# Fitting a nanobody to the surface of TsaE

The surface this nanobody covers is a patchwork of helix, strand and loop, where aromatic side chains and prolines lie among acidic residues. It belongs to the bacterial tRNA threonylcarbamoyladenosine biosynthesis protein TsaE. However plausible they look, the structures and binding effects described here are computed, not measured.

Target sequence: MSLIKYLATEEEVLQFAAQIAKAIPDGAILFLHGPLGAGKTTFTRGFLRGLGFQHKVKSPTYTLVEPYDIAGRPIFHFDFYRLRDAQELEHIGIHEYFFPSSICLIEWAEKGMPLLPVADLDCYIEVMETGRKMRIEAASERGRAILGSLL

Starting nanobody: EVQLVESGGGLVQAGGSLRLFCAASGFTVSSYGMAWLRQAPGKRREWVATILRVGLTFYADSVKDRFTISRDNAKNTVSLQMNSLKPEDTAIYFCARQSPPKSGGRFSRLDYWGQGTQVTVSS

The two are predicted to dock like this:
Amino acid sequence: MSLIKYLATEEEVLQFAAQIAKAIPDGAILFLHGPLGAGKTTFTRGFLRGLGFQHKVKSPTYTLVEPYDIAGRPIFHFDFYRLRDAQELEHIGIHEYFFPSSICLIEWAEKGMPLLPVADLDCYIEVMETGRKMRIEAASERGRAILGSLL
Amino acid sequence: EVQLVESGGGLVQAGGSLRLFCAASGFTVSSYGMAWLRQAPGKRREWVATILRVGLTFYADSVKDRFTISRDNAKNTVSLQMNSLKPEDTAIYFCARQSPPKSGGRFSRLDYWGQGTQVTVSS
């Protein structure tokens, strides 16, 4: 099951991300795929704004994780771009972040394998000649439920 | 060998404060995520607060801004400061330790529990 959107502008990426965020009734694990500069952090910003966060969003490339508490919902934004060894994730207790009500947005998830669980949604961002193509794939039963509510 | 012992419970009037303690033995509290949960009479156990290994804290909406979870690594304890107490906070409070998911699971678990300490808030 997948959802494909062609998004001409940054604002459209922000709005689409907000739509996805509002479709999540509890927790979810989202992997954000795409090359450097594709818009993974822009997606994260739109996602968080969709849930009511109004401040700056920067990717935590050096700190690995940035936590948010939005209306009692724990949300964690990860960026593993600079991760040298997946075993570094053991020092931060990576599995502690994955509980049923948490929302995890993970950039460069491949660098954290095999210590990461299966995602609920795989979000692919492709740079087009103009704008972006986003493909959202359900990777779990929970992901299929979320994506189904958007179709 | 792993043991968690809660203390500090008691009877307190509404609007009052209480501090709960969880003494851990058989492991180092700074190496694990730790949580407080509570169970009111006739209700299911509900999550109250969590402190992650790295020191991040999270709270249930019903207790946010009134309760504070913290840990003391030197004493190997976790505590719950409870302010502005309400009758609906009346419950047995439990301390628990997080563990990795079991085989095939995606989510962390709470694998060790204390015996609990009673908190009673009178109106």
């Amino acid at each position: 099951m997948s959802l494909i959107k062609y998004l001409a502008t940054e604002e459209e990426v922000l709005q689409f991300a907000a739509q996805i965020a509002k479709a999540i009734p509890d927790g979810a694990i989202l992997f954000l795929h795409g090359p450097l500069g594709a818009g993974k952090t822009t997606f994260t910003r739109g996602f968080l704004r969709g849930l009511g966060f109004q401040h700056k969003v920067k990717s935590p490339t050096y700190t690995l994780v940035e936590p948010y508490d939005i209306a009692g919902r724990p949300i964690f934004h990860f960026d593993f771009y600079r991760l040298r060894d997946a075993q570094e994730l053991e020092h931060i207790g990576i599995h502690e972040y994955f509980f049923p009500s948490s929302i995890c947005l993970i950039e460069w998830a491949e660098k954290g394998m095999p210590l990461l669980p299966v995602a609920d949604l795989d979000c692919y961002i492709e740079v087009m000649e103009t704008g972006r193509k986003m493909r959202i794939e359900a990777a779990s039963e929970r992901g299929r439920a979320i994506l189904g509510s958007l179709l | 060998e792993v043991q968690l012992v809660e203390s500090g419970g008691g009877l307190v009037q509404a609007g009052g404060s209480l501090r709960l303690f969880c003494a851990a033995s058989g492991f180092t509290v700074s190496s694990y995520g730790m949580a407080w949960l509570r169970q009111a009479p006739g209700k299911r156990r509900e999550w109250v607060a969590t402190i992650l290994r790295v020191g991040l804290t999270f709270y249930a909406d019903s207790v946010k801004d009134r309760f504070t979870i913290s840990r003391d690594n030197a004493k190997n304890t976790v505590s719950l400061q409870m302010n502005s107490l309400k009758p609906e906070d009346t419950a047995i409070y439990f301390c628990a330790r997080q563990s990795p998911p079991k085989s095939g699971g995606r989510f962390s678990r709470l694998d060790y529990w204390g015996q609990g300490t009673q908190v009673t808030v009178s109106s």

Residues are numbered sequentially along each chain, without an antibody numbering scheme. In the starting model, the binder loops CDR2 and CDR3 make most of the contact, with help from CDR1 and a salt bridge between framework Lys64 and target Asp69. Each round makes its substitutions in the best design so far.

## Round 1: Y32F

What happens when Y32F removes the hydroxyl from a CDR1 tyrosine?

Result: Computed binding is essentially unchanged. Binder Tyr32 only grazes target Glu96, and phenylalanine does the same, so the hydroxyl appears to contribute little. The starting design is kept.

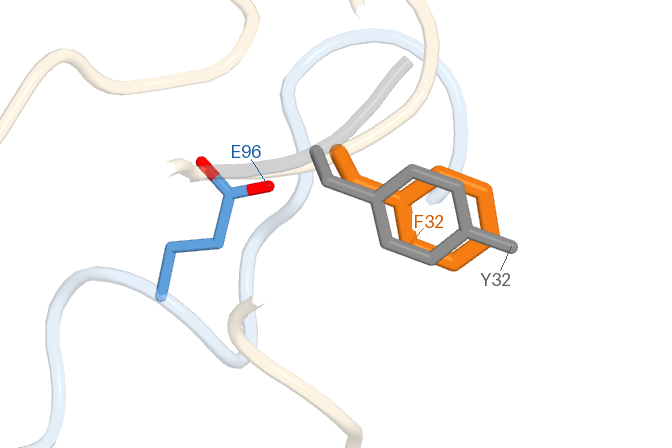
Y32F beside target Glu96, with the old side chain in gray, the new one in orange and the target in blue. Here and below, any dashes link polar atoms that lie close in one sampled model; the description keeps to bonds found in a majority of the models.

## Round 2: F107M

How does the design respond when F107M trades an aromatic ring in CDR3 for a flexible chain?

Result: Computed binding goes down, and the substitution is dropped. Binder Phe107 rests against target Phe98, Phe99 and Pro100, whereas the methionine variant cannot be placed reliably. Both side chains are hydrophobic, so the flat, rigid shape of the ring may be what suits this cluster.

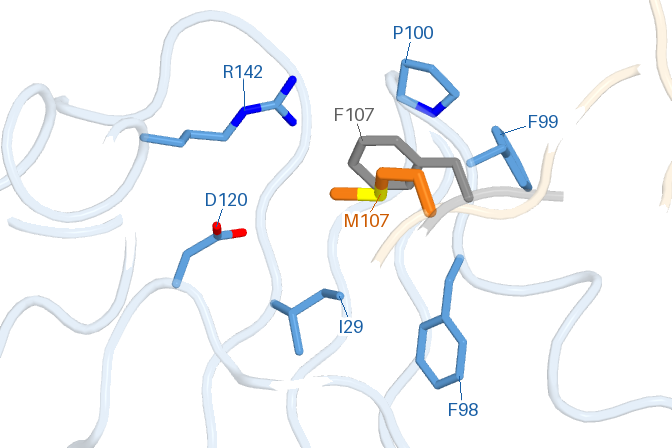
F107M with target Phe98, Phe99, Pro100 and nearby residues.

## Round 3: V54S+F107Y

V54S+F107Y brings a hydroxyl into both CDR2 and CDR3. What does that do?

Result: The calculation disfavors the pair, and it is set aside. Beforehand, binder Val54 lies against target Ile92, and binder Phe107 against the aromatic cluster. The variant has no dependable modelled position. A small, polar serine could be a poor partner for isoleucine, but this round cannot tell the two substitutions apart.

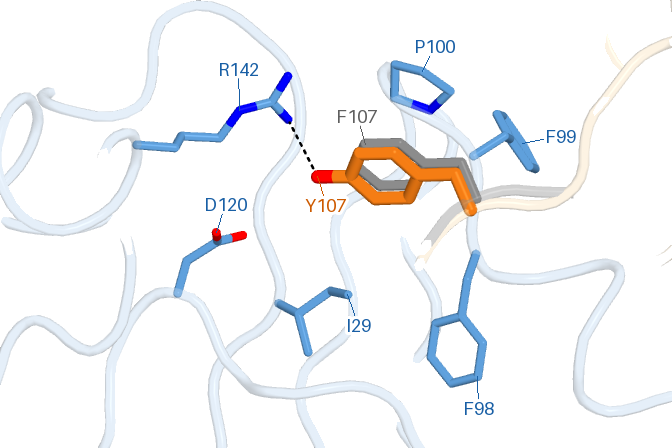
F107Y with target Ile29, Phe98, Phe99, Pro100, Asp120 and Arg142.

## Round 4: R53H+R106T

What follows when R53H+R106T replaces arginines in CDR2 and CDR3 with shorter polar residues?

Result: Computed binding goes down sharply, so both arginines stay. Binder Arg53 forms a salt bridge with target Glu96, hydrogen-bonds to the backbone of target Glu90 and lies against target Gly93. Binder Arg106 pairs with target Asp120, hydrogen-bonds to the backbone of target Val118 and touches target Pro117.

No clear binding arrangement emerges for the variant. Histidine and threonine probably lack the reach and charge to serve these acidic sites, though the share of each in the loss is unknown.

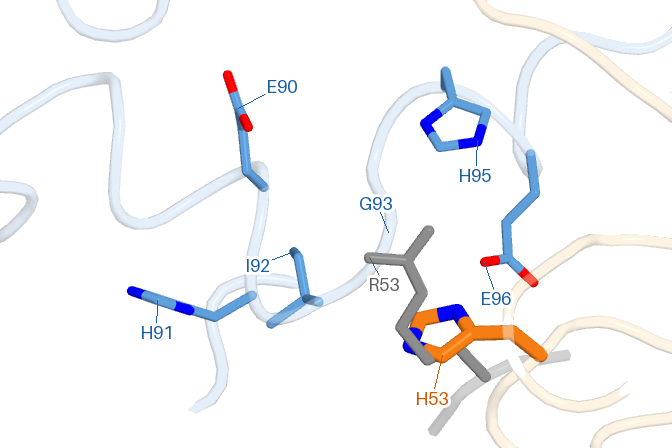
R53H with target Glu90, Gly93, Glu96 and their neighbors.

## Round 5: Q98R+S108H

How do the larger side chains of Q98R+S108H fare in CDR3?

Result: The modelled interface deteriorates, and neither is adopted. Binder Gln98 sits against target Glu96, while binder Ser108 shares a main-chain hydrogen bond with target Phe98. An arginine near a glutamate might seem attractive, yet the variant's placement is uncertain. Crowding where the backbones meet is one possible cause.

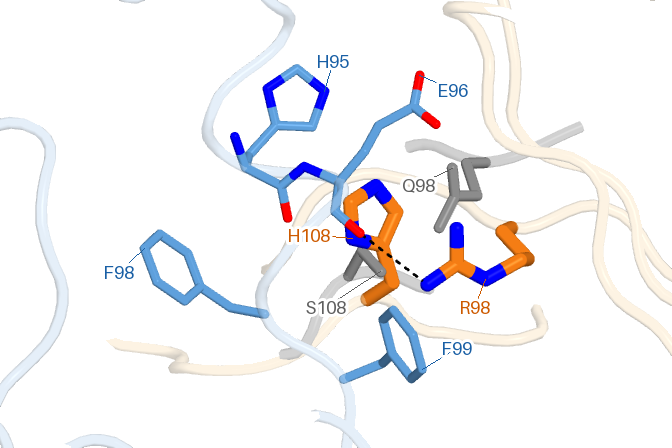
Q98R+S108H with target His95, Glu96, Phe98 and Phe99.

## Round 6: R53N+V54I

R53N+V54I shortens one CDR2 side chain and enlarges its neighbor. Which way does the prediction move?

Result: The pair is strongly disfavored by the calculation and is discarded. The variant gives no trustworthy structure to inspect. Isoleucine preserves the hydrophobic character that binder Val54 offers target Ile92, but a short, neutral asparagine is unlikely to span target Glu90 and Glu96 as binder Arg53 does. Together with round 4, this casts suspicion on the loss of Arg53 without isolating it.

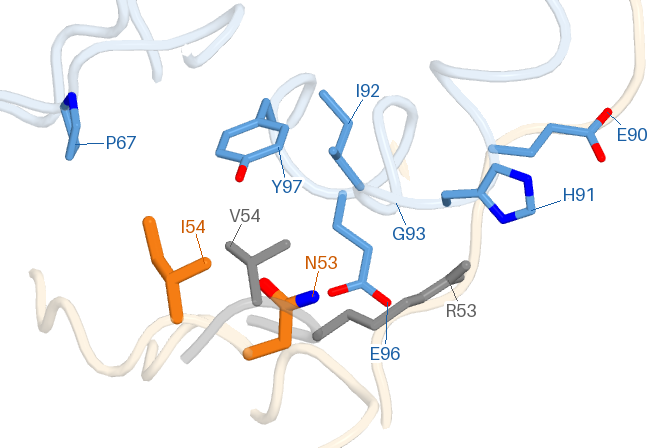
R53N+V54I with target residues including Glu90, Ile92 and Glu96.

## Round 7: Q98M+F107Y

What comes of Q98M+F107Y, which makes one CDR3 position less polar and another more so?

Result: Computed binding goes up sharply, and this becomes the best design so far. Binder Met98 lies against target Glu96, as the glutamine did. Binder Tyr107 keeps the ring's contacts with target Phe98, Phe99 and Pro100 and adds a hydrogen bond to target Arg142.

Tyrosine plausibly suits a hydrophobic patch with a polar partner at its edge, although methionine may share the credit. F107Y also appeared in the disfavored pair of round 3, so the accompanying substitution matters.

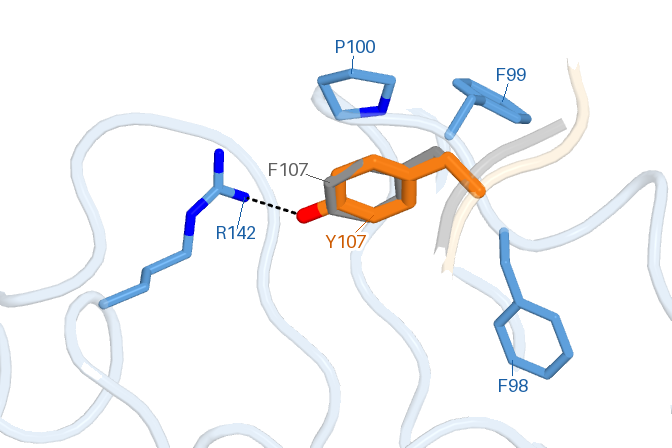
F107Y with target Phe98, Phe99, Pro100 and Arg142.

## Round 8: G33V+R53G

G33V+R53G adds a side chain in CDR1 and removes one in CDR2. What is the effect?

Result: The modelled interface deteriorates badly, and the pair is rejected. Binder Gly33 and Arg53 both hydrogen-bond to target Glu96 through their backbones, and the variant finds no convincing fit. Valine may crowd that close approach, while glycine at position 53 has no side chain to offer target Glu90 or Glu96. Either could be responsible.

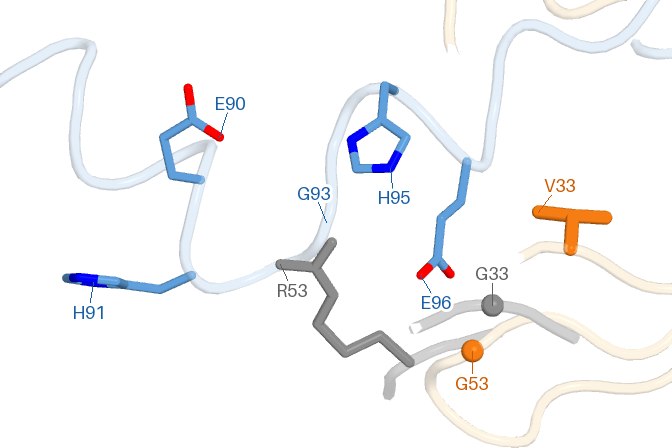
G33V+R53G with target Glu90, His91, Gly93, His95 and Glu96.

## Round 9: R53K+S99T

What about the conservative pair R53K+S99T, in CDR2 and CDR3?

Result: Computed binding holds about level, and the round 7 design stays. Binder Lys53 retains the hydrogen bond to the backbone of target Glu90, and its own backbone still bonds to target Glu96. The salt bridge and the contact with target Gly93 are gone. Binder Thr99 brushes target His95, and binder Ser108 gains a hydrogen bond to that residue's backbone.

A long, positive side chain at position 53 thus seems adequate even without the salt bridge, unless S99T is masking a loss.

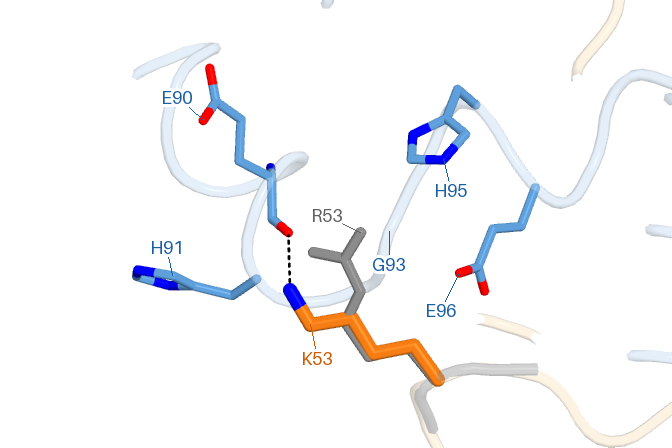
R53K with target Glu90, His91, Gly93, His95 and Glu96.

## Round 10: R53D

How does the prediction respond when R53D reverses the charge at this CDR2 position?

Result: Computed binding goes down steeply, so arginine remains. The variant cannot be positioned with confidence, but this time position 53 alone accounts for the outcome. Aspartate is probably too short to reach the backbone of target Glu90, and it would bring a negative charge close to target Glu96.

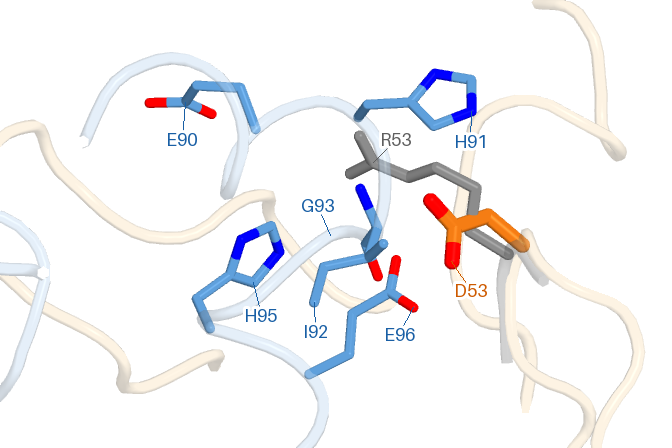
R53D laid onto the earlier design's pose, with target Glu90, Gly93, Glu96 and their neighbors.

## Round 11: L52H

What happens when L52H puts a polar ring in place of a CDR2 leucine?

Result: The calculation heavily disfavors it, and leucine is retained. Binder Leu52 nestles against target Tyr97, while the histidine variant yields no reliable complex. Histidine differs in shape and needs hydrogen-bond partners when buried, which this apparently hydrophobic spot may not provide.

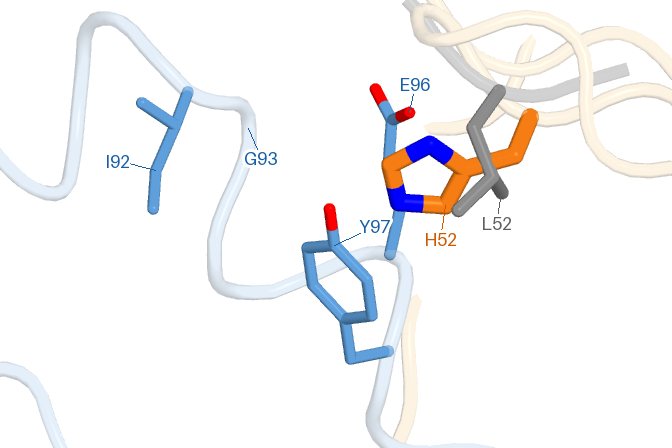
L52H with target Ile92, Gly93, Glu96 and Tyr97.

## Round 12: Y107M

With Y107M, how does methionine compare with the tyrosine now in CDR3?

Result: The modelled interface deteriorates markedly, and tyrosine stays. Binder Met107 still touches target Phe98 and Phe99, but loses the contact with target Pro100 and the hydrogen bond to target Arg142. As in round 2, hydrophobicity alone seems insufficient. The larger drop here is consistent with both ring and hydroxyl contributing.

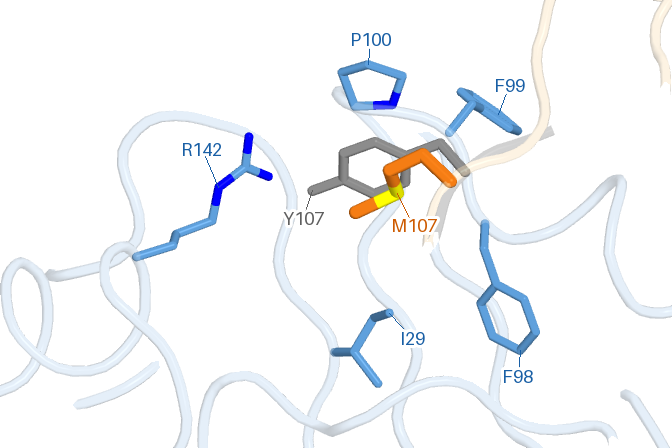
Y107M with target Ile29, Phe98, Phe99, Pro100 and Arg142.

## Round 13: S99T

What does S99T, an extra methyl group in CDR3, do by itself?

Result: The calculation shows no real preference, so serine is kept. Binder Ser99 has no consistent contact with the target, and threonine only skims target His95. The hydrogen bond from binder Ser108 to the backbone of target His95 reappears, without evident benefit. This suggests that R53K was itself roughly neutral in round 9.

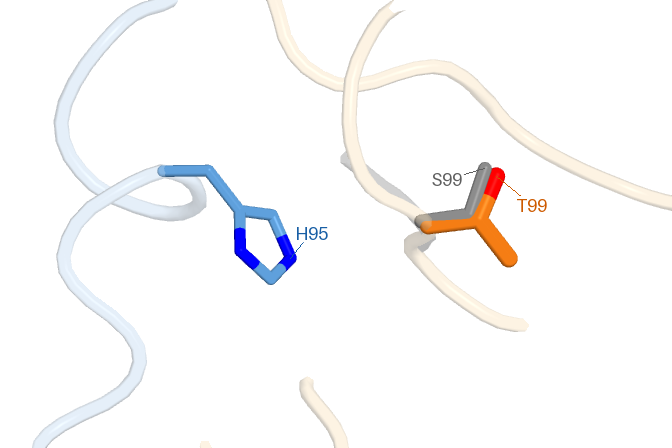
S99T beside target His95.

## Round 14: S108V

How does the design fare when S108V swaps a CDR3 serine for a small, branched hydrophobic residue?

Result: The modelled interface improves, giving a new best design so far. Binder Ser108 held the backbone of target Phe98 through both its main chain and its side chain. Valine keeps the main-chain hydrogen bond, gives up the other, and settles against target His95 and Glu96. The added packing appears to outweigh the lost bond, perhaps because a hydroxyl can bond about as well to water.

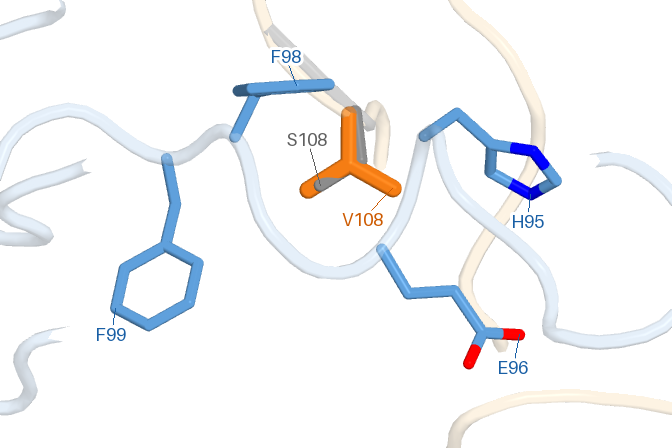
S108V with target His95, Glu96, Phe98 and Phe99.

## Round 15: G33H+R106F

G33H+R106F introduces rings into CDR1 and CDR3. What does the calculation make of them?

Result: Computed binding goes down by a wide margin, and neither is carried forward. The variant's position on the target is unresolved. Histidine could obstruct the backbone hydrogen bond from binder Gly33 to target Glu96. Phenylalanine cannot reproduce the polar links from binder Arg106 to target Asp120 and the Val118 backbone. The two effects cannot be separated here.

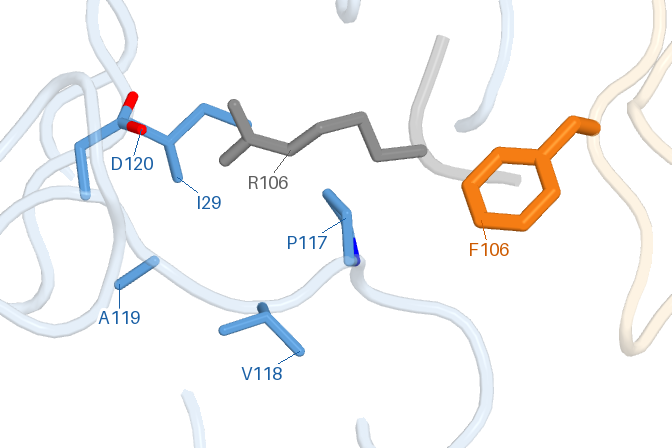
R106F laid onto the earlier design's pose, with target Ile29, Pro117, Val118, Ala119 and Asp120.

## Round 16: R106K+Y107M

What happens when R106K+Y107M places lysine and methionine side by side in CDR3?

Result: The pair is disfavored by the calculation and is not kept. Binder Lys106 lies against target Leu116 and Pro117 instead of bonding to Val118 and Asp120. Binder Met107 again keeps target Phe98 and Phe99 but loses Pro100 and Arg142.

Elsewhere, binder Trp47 and Val108 gain contact with target Phe99, and binder Leu52 with target Glu96. These gains may explain why the drop is milder than for Y107M alone, although the parent design also differs from that of round 12.

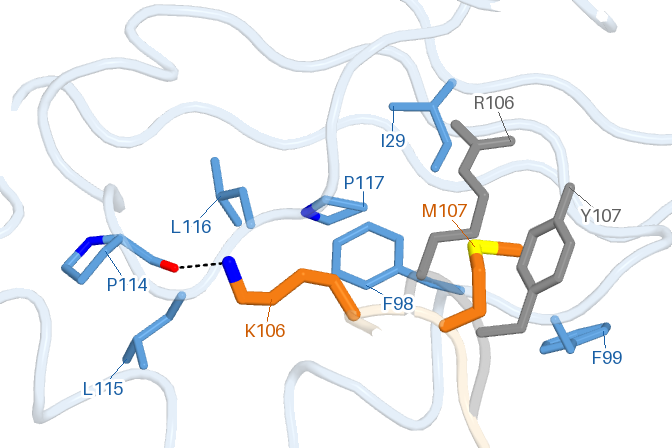
R106K+Y107M with target residues including Phe98, Phe99, Leu116 and Pro117.

## The best design overall

The best design comes from round 14 and carries Q98M+F107Y+S108V, all in CDR3. Its computed binding is far above that of the starting nanobody, and its interface is predicted with moderate confidence.

Final sequence: EVQLVESGGGLVQAGGSLRLFCAASGFTVSSYGMAWLRQAPGKRREWVATILRVGLTFYADSVKDRFTISRDNAKNTVSLQMNSLKPEDTAIYFCARMSPPKSGGRYVRLDYWGQGTQVTVSS

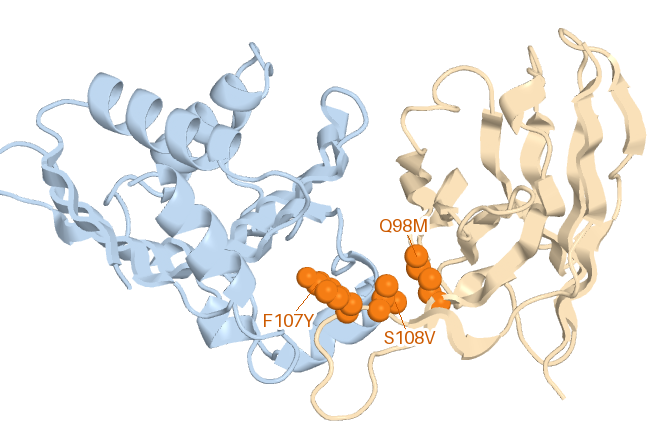
The whole final complex, with the target in pale blue, the binder in pale orange and the side chains of Q98M+F107Y+S108V as orange spheres.

## What TsaE wants from a binder

In CDR3, the predictions favor tyrosine at binder position 107, with its ring against target Phe98, Phe99 and Pro100 and its hydroxyl within reach of Arg142. At binder position 108 they favor a compact hydrophobic valine, which meets target His95 and Glu96 while preserving the main-chain bond to Phe98. Binder Met98 belongs to the favored combination, though it was never tested alone. Binder Arg106, paired with target Asp120, also looks worth keeping, but it was only replaced alongside other changes.

In CDR2, the predictions favor a long, positive side chain at position 53, facing target Glu90 and Glu96, with lysine apparently serving about as well as arginine. They also favor leucine at position 52, against target Tyr97. The case for keeping binder Gly33 small and Val54 hydrophobic rests only on paired substitutions, while conservative changes at binder positions 32 and 99 make little difference.

The clearest things to avoid, according to the calculation, are a negative charge at binder position 53, histidine at 52 and methionine in place of the ring at 107. Every pair that put a short, neutral residue at 53 was strongly disfavored as well.